The starting design was a 126-residue nanobody, modelled against a loop-rich surface of an isochorismatase-like domain-containing protein from Opisthokonta.

Target sequence: MSQSGKAFRELTGQKPSTATTSDSTLIIVDAQNEYAEGALKVTNAAETREATAGLLERYRAAKGRVVHVTHSVPEGTPVFTPGTRLAEEFDELKPKDGEKVVQKIHPSAFADTVLHDYLRGSGGQKIVLAGYMAHVCVSTTARDGARLGYDVLIAEDCVGDRDIPGASGAEVTKMVMHELADFFATVVKSTDIK

Starting nanobody: EVQLVESGGGLVQPGGSLRLSCAASGRTSGLSSMAWYRQAPGKGRELVAGILWGVLPFYADSVKGRFTISRDNAKNTLYLQMNSLRPEDTAVYYCAALGVDTDSPDPGQRSIYNYWGQGTLVTVSS

Structure prediction before any mutation:
Amino acid sequence: MSQSGKAFRELTGQKPSTATTSDSTLIIVDAQNEYAEGALKVTNAAETREATAGLLERYRAAKGRVVHVTHSVPEGTPVFTPGTRLAEEFDELKPKDGEKVVQKIHPSAFADTVLHDYLRGSGGQKIVLAGYMAHVCVSTTARDGARLGYDVLIAEDCVGDRDIPGASGAEVTKMVMHELADFFATVVKSTDIK
Amino acid sequence: EVQLVESGGGLVQPGGSLRLSCAASGRTSGLSSMAWYRQAPGKGRELVAGILWGVLPFYADSVKGRFTISRDNAKNTLYLQMNSLRPEDTAVYYCAALGVDTDSPDPGQRSIYNYWGQGTLVTVSS
Repeated sequence: MSQSGKAFRELTGQKPSTATTSDSTLIIVDAQNEYAEGALKVTNAAETREATAGLLERYRAAKGRVVHVTHSVPEGTPVFTPGTRLAEEFDELKPKDGEKVVQKIHPSAFADTVLHDYLRGSGGQKIVLAGYMAHVCVSTTARDGARLGYDVLIAEDCVGDRDIPGASGAEVTKMVMHELADFFATVVKSTDIK
Repeated sequence: EVQLVESGGGLVQPGGSLRLSCAASGRTSGLSSMAWYRQAPGKGRELVAGILWGVLPFYADSVKGRFTISRDNAKNTLYLQMNSLRPEDTAVYYCAALGVDTDSPDPGQRSIYNYWGQGTLVTVSS
């Protein structure tokens, strides 16, 4: 326990938010095989995809709203290579009928996509984020979501990252969760979403 | 619409250099990644080099160390500096960009679209 400061939201009297499978939209960001078996392999893919599958199952059982976001890159690109397994979503997390699919070409799932319009049309103001990478697509999506007025939650056991120069994937993920929880979002465990 | 116009191709001797340019115009705000492809006579189109999100360059193995991709954000222009050219680099070089069609008739889904230039011929010969 080396934490010594107060969160910005705490200093302004804001309380952590909550979500249920009925009052929120689950948004699974870039749960694609690149992060399990490609050049961008994250250090905790097995644990996070298992947690995400459990959370997804609960949203489906409740007939809750689910959005699947995938990242697209040019043909022949060595990451997320189109037409290969690397571009495909994890098998257990693939969309089912009635679930929204959004393709993106920027880190944020909101940038130049229908996501904002879709969420406004569905009436929900709470979004729960899962997926990869914590410091890139999850972080940018959370920050955009907050700017757009959404009540943003992150299921921290459903997000992960890779080792980068200077930090392990676990250290990166942990720091990103601290940064987001300070100002932009509520960080929860997936099992806290009932 | 987005339009991509290549220039800088030509005839060059083996070991020589050329610099290709690709100027993007139109609704360029929807573009993400840009790349160079090439197609030699009788062969399929292949990736040469690209830039993901304007920041991450990548290269086909056949050109690593010889070709450099860059962009000038002020001019909306992608460059390919080709050094140590070989006869097997002879091809029509195409600029491509990945973008989003914001006018898609599907109300719940925007289409991802590849924009292509018309190509510029590079011939490496004695």

All structures and changes in binding were computed predictions, not laboratory measurements. Residues were numbered sequentially along each chain, without an antibody numbering scheme.

The nanobody sat mainly on two stretches of the target. Along the first, His71 to Pro78, binder Trp53 hydrogen-bonded to His71 and framework Tyr37 to the backbone of Glu75. The second centred on target Ile105, which was surrounded by binder Ser32 from CDR1 and Leu98, Val100 and Ile112 from CDR3. Each candidate was made from the best design so far, initially this one.

The first candidate, Q109K in CDR3, left predicted affinity about the same. The glutamine had only grazed target Val114, and the lysine found no steady partner, so there was apparently little to lose or gain. The replacement was not kept.

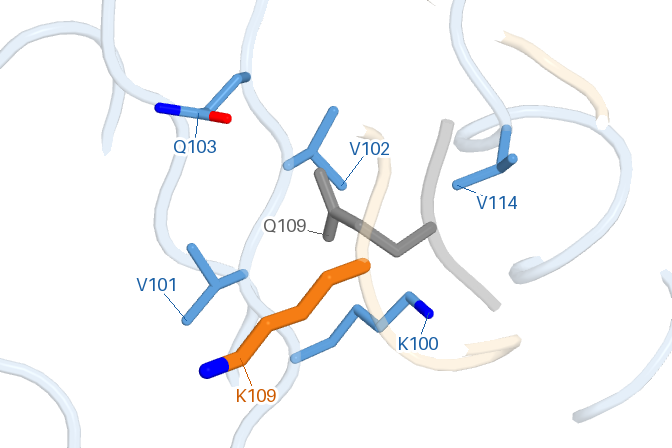
Q109K, with the old side chain in gray, the new one in orange, and target Lys100 to Gln103 and Val114 in blue. Throughout, dashed lines are the polar contacts of just the one model drawn; the description keeps to bonds found in a majority of the models.

N114M, also in CDR3, gave higher predicted affinity. The asparagine had made no lasting target contact, whereas methionine lay against target Pro74. A flexible, nonpolar side chain suits a proline ring, and this probably outweighed the loss of contact between binder Val100 and target Ile105. This candidate became the best design so far.

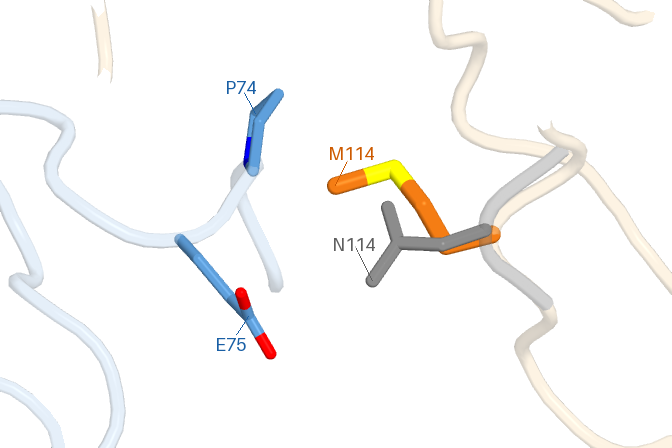
N114M beside target Pro74 and Glu75.

With V100H and Q109D together, predicted affinity was far lower, and both were discarded. Binder Val100 had lightly touched target Asp112, and Gln109 had skirted target Lys100, Val101 and Val114. The altered nanobody could not be placed on the target with confidence, so neither a new contact nor a single replacement could be blamed.

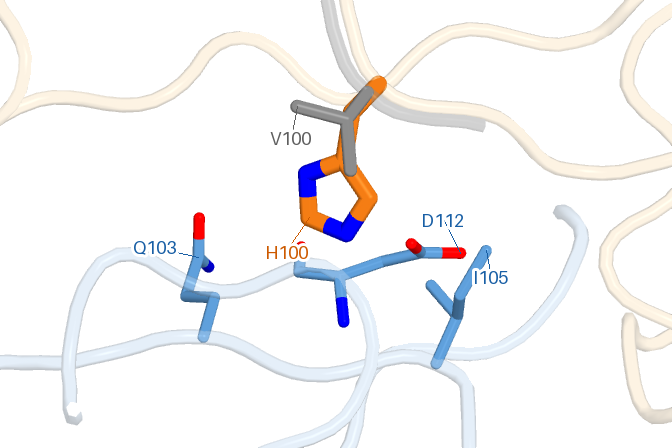
V100H with target Gln103, Ile105 and Asp112.

The CDR1 replacement L31D made little difference to predicted affinity. Leucine had brushed target His106, while aspartate rested against it and formed a hydrogen bond. However, binder Ser32 lost its bond to the backbone of target Ile105, suggesting an even trade of polar interactions. Leu31 was retained.

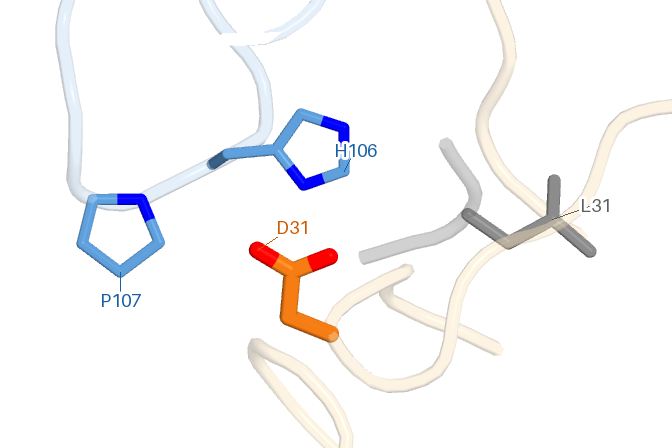
L31D near target His106 and Pro107, with the old binder superimposed on the new pose.

At the neighbouring position, S32D left predicted affinity essentially unchanged. Serine had touched target Ile105 and His106 and hydrogen-bonded to the Ile105 backbone. Aspartate touched and bonded to His106 alone, while binder Val100 regained contact with Ile105. These shifts may have cancelled out, and the candidate was set aside.

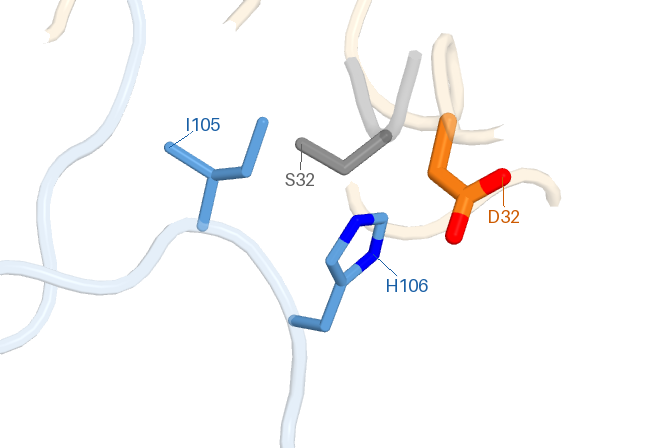
S32D alongside target Ile105 and His106.

For Q109Y, predicted affinity was similar to that of the best design so far. Glutamine's faint contacts with target Lys100, Val101 and Val114 gave way to a faint contact with Val114 only. The aromatic ring seemingly found no surface to cover, and Gln109 stayed.

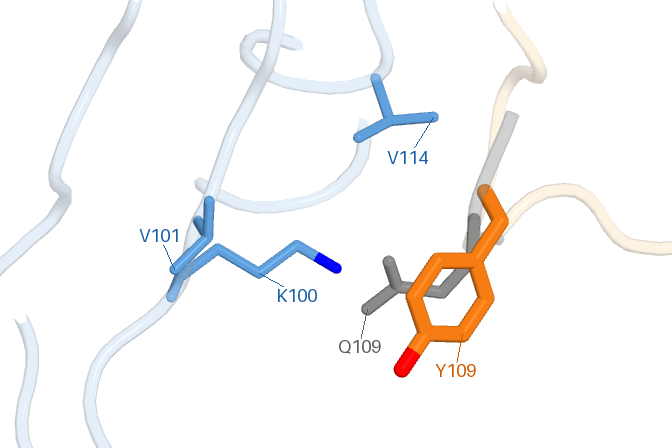
Q109Y with target Lys100, Val101 and Val114.

Combining V100R with I112T lowered predicted affinity. Where valine had only grazed target Asp112, arginine hydrogen-bonded to the backbones of target Gln103 and Asp112. The smaller threonine kept isoleucine's contact with target Ile105 but not with Gln103, and binder Arg110 came away from target Val114. The new bonds may not have repaid the lost packing, although the two replacements were not tested separately. Neither was carried forward.

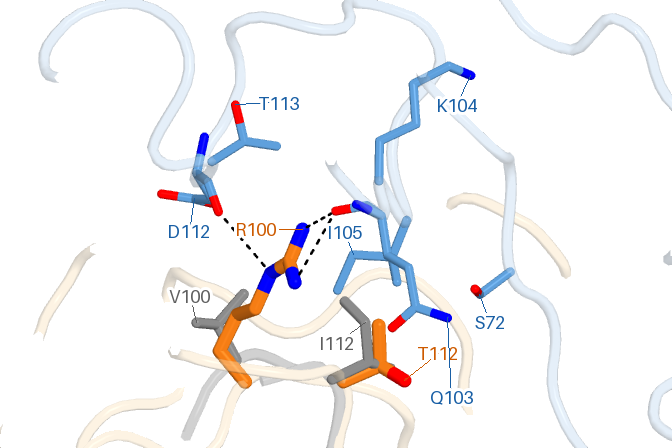
I112T and V100R among target Ser72, Gln103 to Ile105, Asp112 and Thr113.

I112P raised predicted affinity and was adopted alongside N114M. Proline preserved the contacts with target Gln103 and Ile105 and added one with Ser72. Elsewhere, binder Val100 returned to target Ile105, and binder Arg110 gained a hydrogen bond to the backbone of target Thr113 and a salt bridge to Asp117. Because proline restricts backbone motion, it may have held CDR3 in a better-fitting shape.

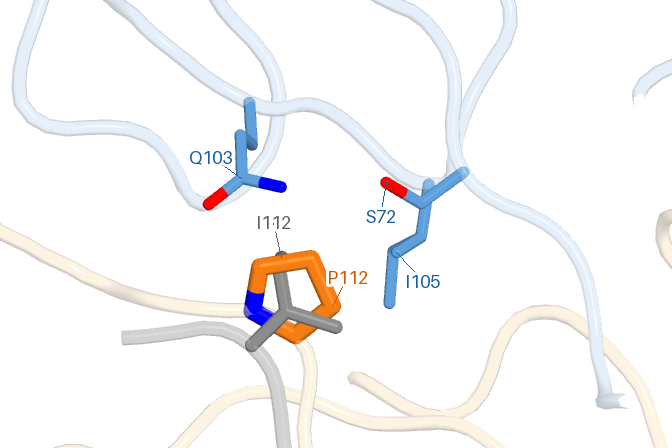
I112P with target Ser72, Gln103 and Ile105.

The candidate carrying G99A in CDR3 had lower predicted affinity and was dropped. Glycine and alanine both made only marginal contact with target Ile105, so the contacts did not explain the result. The loop may need a backbone conformation or a close fit that glycine permits.

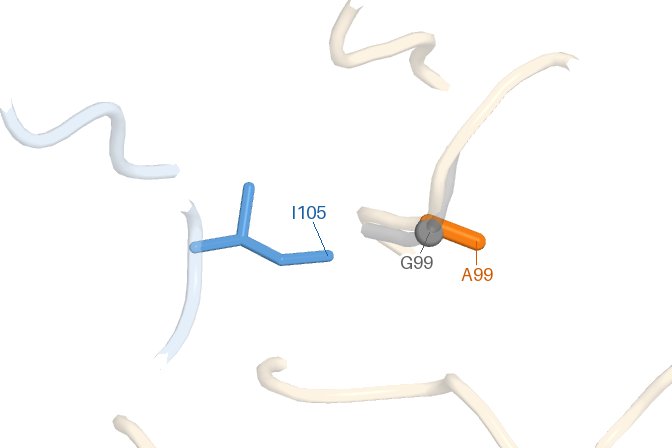
G99A next to target Ile105.

Pairing G30S in CDR1 with F58I in CDR2 produced higher predicted affinity, and both entered the best design so far. Serine kept the hydrogen bond that the glycine backbone had made to target His106. Phenylalanine had rested on target Thr77 and Pro78, whereas isoleucine scarcely reached Pro78. These contacts offered no clear reason for the gain, which could not be assigned to either replacement.

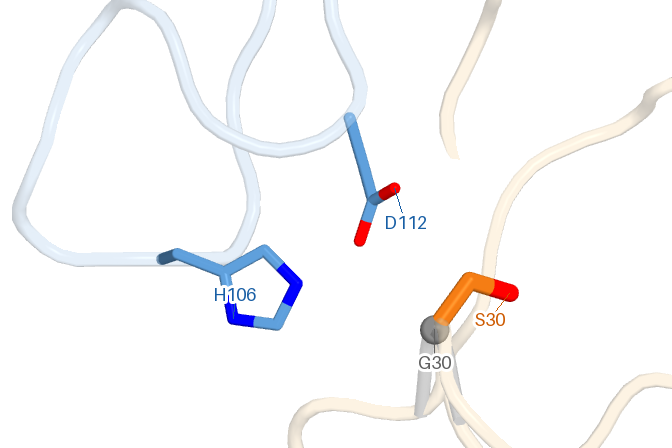
G30S near target His106 and Asp112.

When S30G and P112I restored two starting residues, predicted affinity fell. Binder position 30 lost its backbone hydrogen bond to target His106, and position 112 lost its contact with target Ser72. This agreed with the earlier benefit of proline, but did not isolate the contribution of serine. Ser30 and Pro112 were retained.

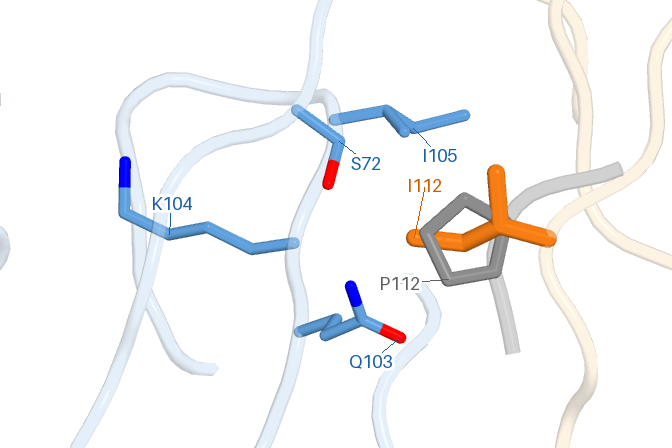
P112I with target Ser72, Gln103, Lys104 and Ile105.

M114Y resulted in lower predicted affinity. Like methionine, tyrosine lay against target Pro74, and it also touched Glu75 and hydrogen-bonded to its backbone, while binder Ile58 reached target Thr77. The added contacts did not account for the decline, though the bulky, rigid ring may have been harder to accommodate. Methionine remained in place.

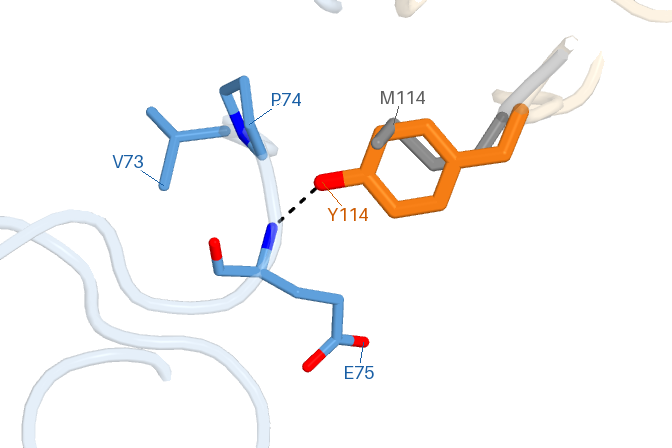
M114Y beside target Val73, Pro74 and Glu75.

With G99K, predicted affinity was much lower, and the candidate was rejected. Lysine, like glycine, hardly touched target Ile105, but the surrounding interface shifted. Binder Ile58, Leu98 and Thr102 gained contacts with target Thr77, Ser72 and Asp112, respectively, while binder Ser30 lost its bond to target His106. Together with G99A, this suggested that a side chain here disturbed the seating of CDR3, more severely when long and charged.

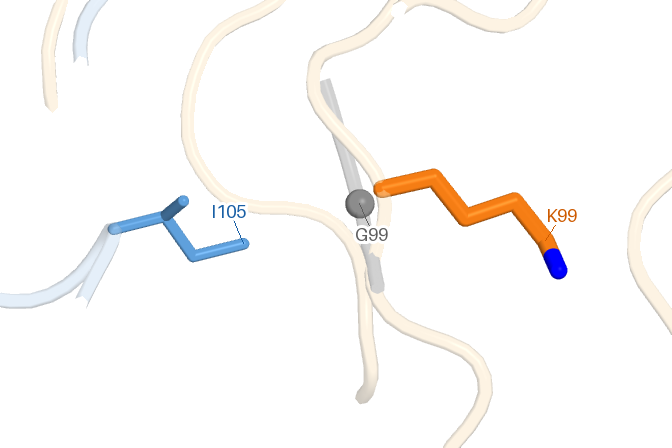
G99K next to target Ile105.

S32P had no appreciable effect on predicted affinity and was not taken forward. Proline kept serine's packing against target Ile105 and His106 but, lacking a hydrogen-bond donor, gave up the bond to the Ile105 backbone. The bond from binder Ser30 to His106 also disappeared, suggesting that neither was indispensable.

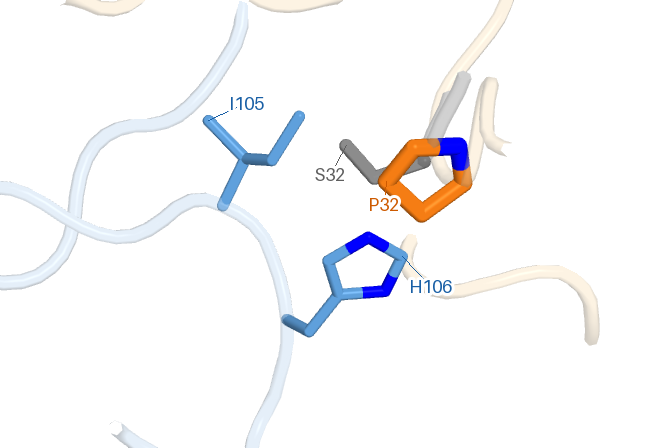
S32P alongside target Ile105 and His106.

The CDR1 replacement S33D led to lower predicted affinity. Both serine and aspartate contacted target Pro74, but binder Leu52 lost its own contact with that residue. A carboxylate is costly to strip of water and was probably a poor neighbour for the nonpolar ring. Ser33 was kept.

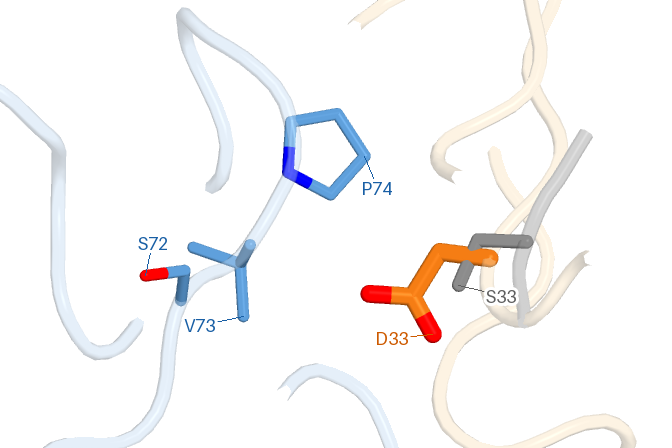
S33D with target Ser72, Val73 and Pro74.

The best design overall carried G30S, F58I, I112P and N114M. Its predicted affinity was far higher than that of the starting nanobody, and its interface was modelled with confidence.

Final nanobody: EVQLVESGGGLVQPGGSLRLSCAASGRTSSLSSMAWYRQAPGKGRELVAGILWGVLPIYADSVKGRFTISRDNAKNTLYLQMNSLRPEDTAVYYCAALGVDTDSPDPGQRSPYMYWGQGTLVTVSS

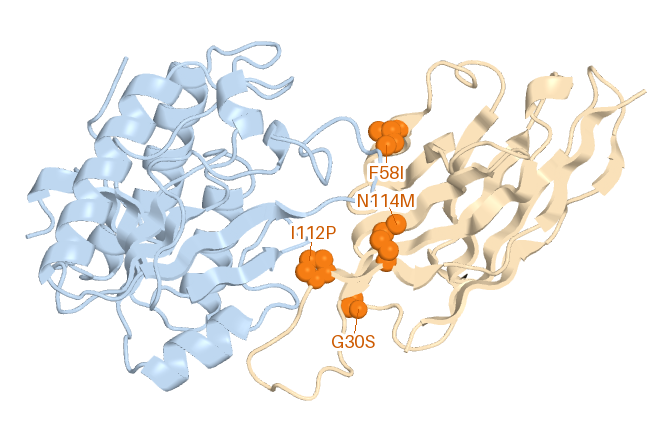
The whole final complex, with the target in pale blue, the binder in pale orange and the side chains that differ from the start as orange spheres.

Overall, the predictions favored a binder that covered two nonpolar target residues with nonpolar side chains: Pro74 with binder Leu52, Leu98 and Met114, and Ile105 with binder Leu98, Val100 and Pro112. Polar contacts bordered these patches. Binder Trp53 bonded to target His71, Tyr37 and Arg45 to target Glu75, Ser30 to target His106, Gly108 to target Lys100, and Arg110 to the backbone of target Thr113.

The clearest predicted preferences in the binder were for proline at 112, flexible methionine at 114, glycine at 99 and a small, neutral serine at 33. Ser30 and Ile58 were supported only as a pair, while positions 31, 32 and 109 tolerated the single replacements tried without benefit. The predictions argued against a side chain at 99, aspartate at 33 and tyrosine at 114, and, less certainly, against polar residues at 100 and 112, which were tested only in combinations. Extra hydrogen bonds or contacts did not by themselves ensure higher predicted affinity.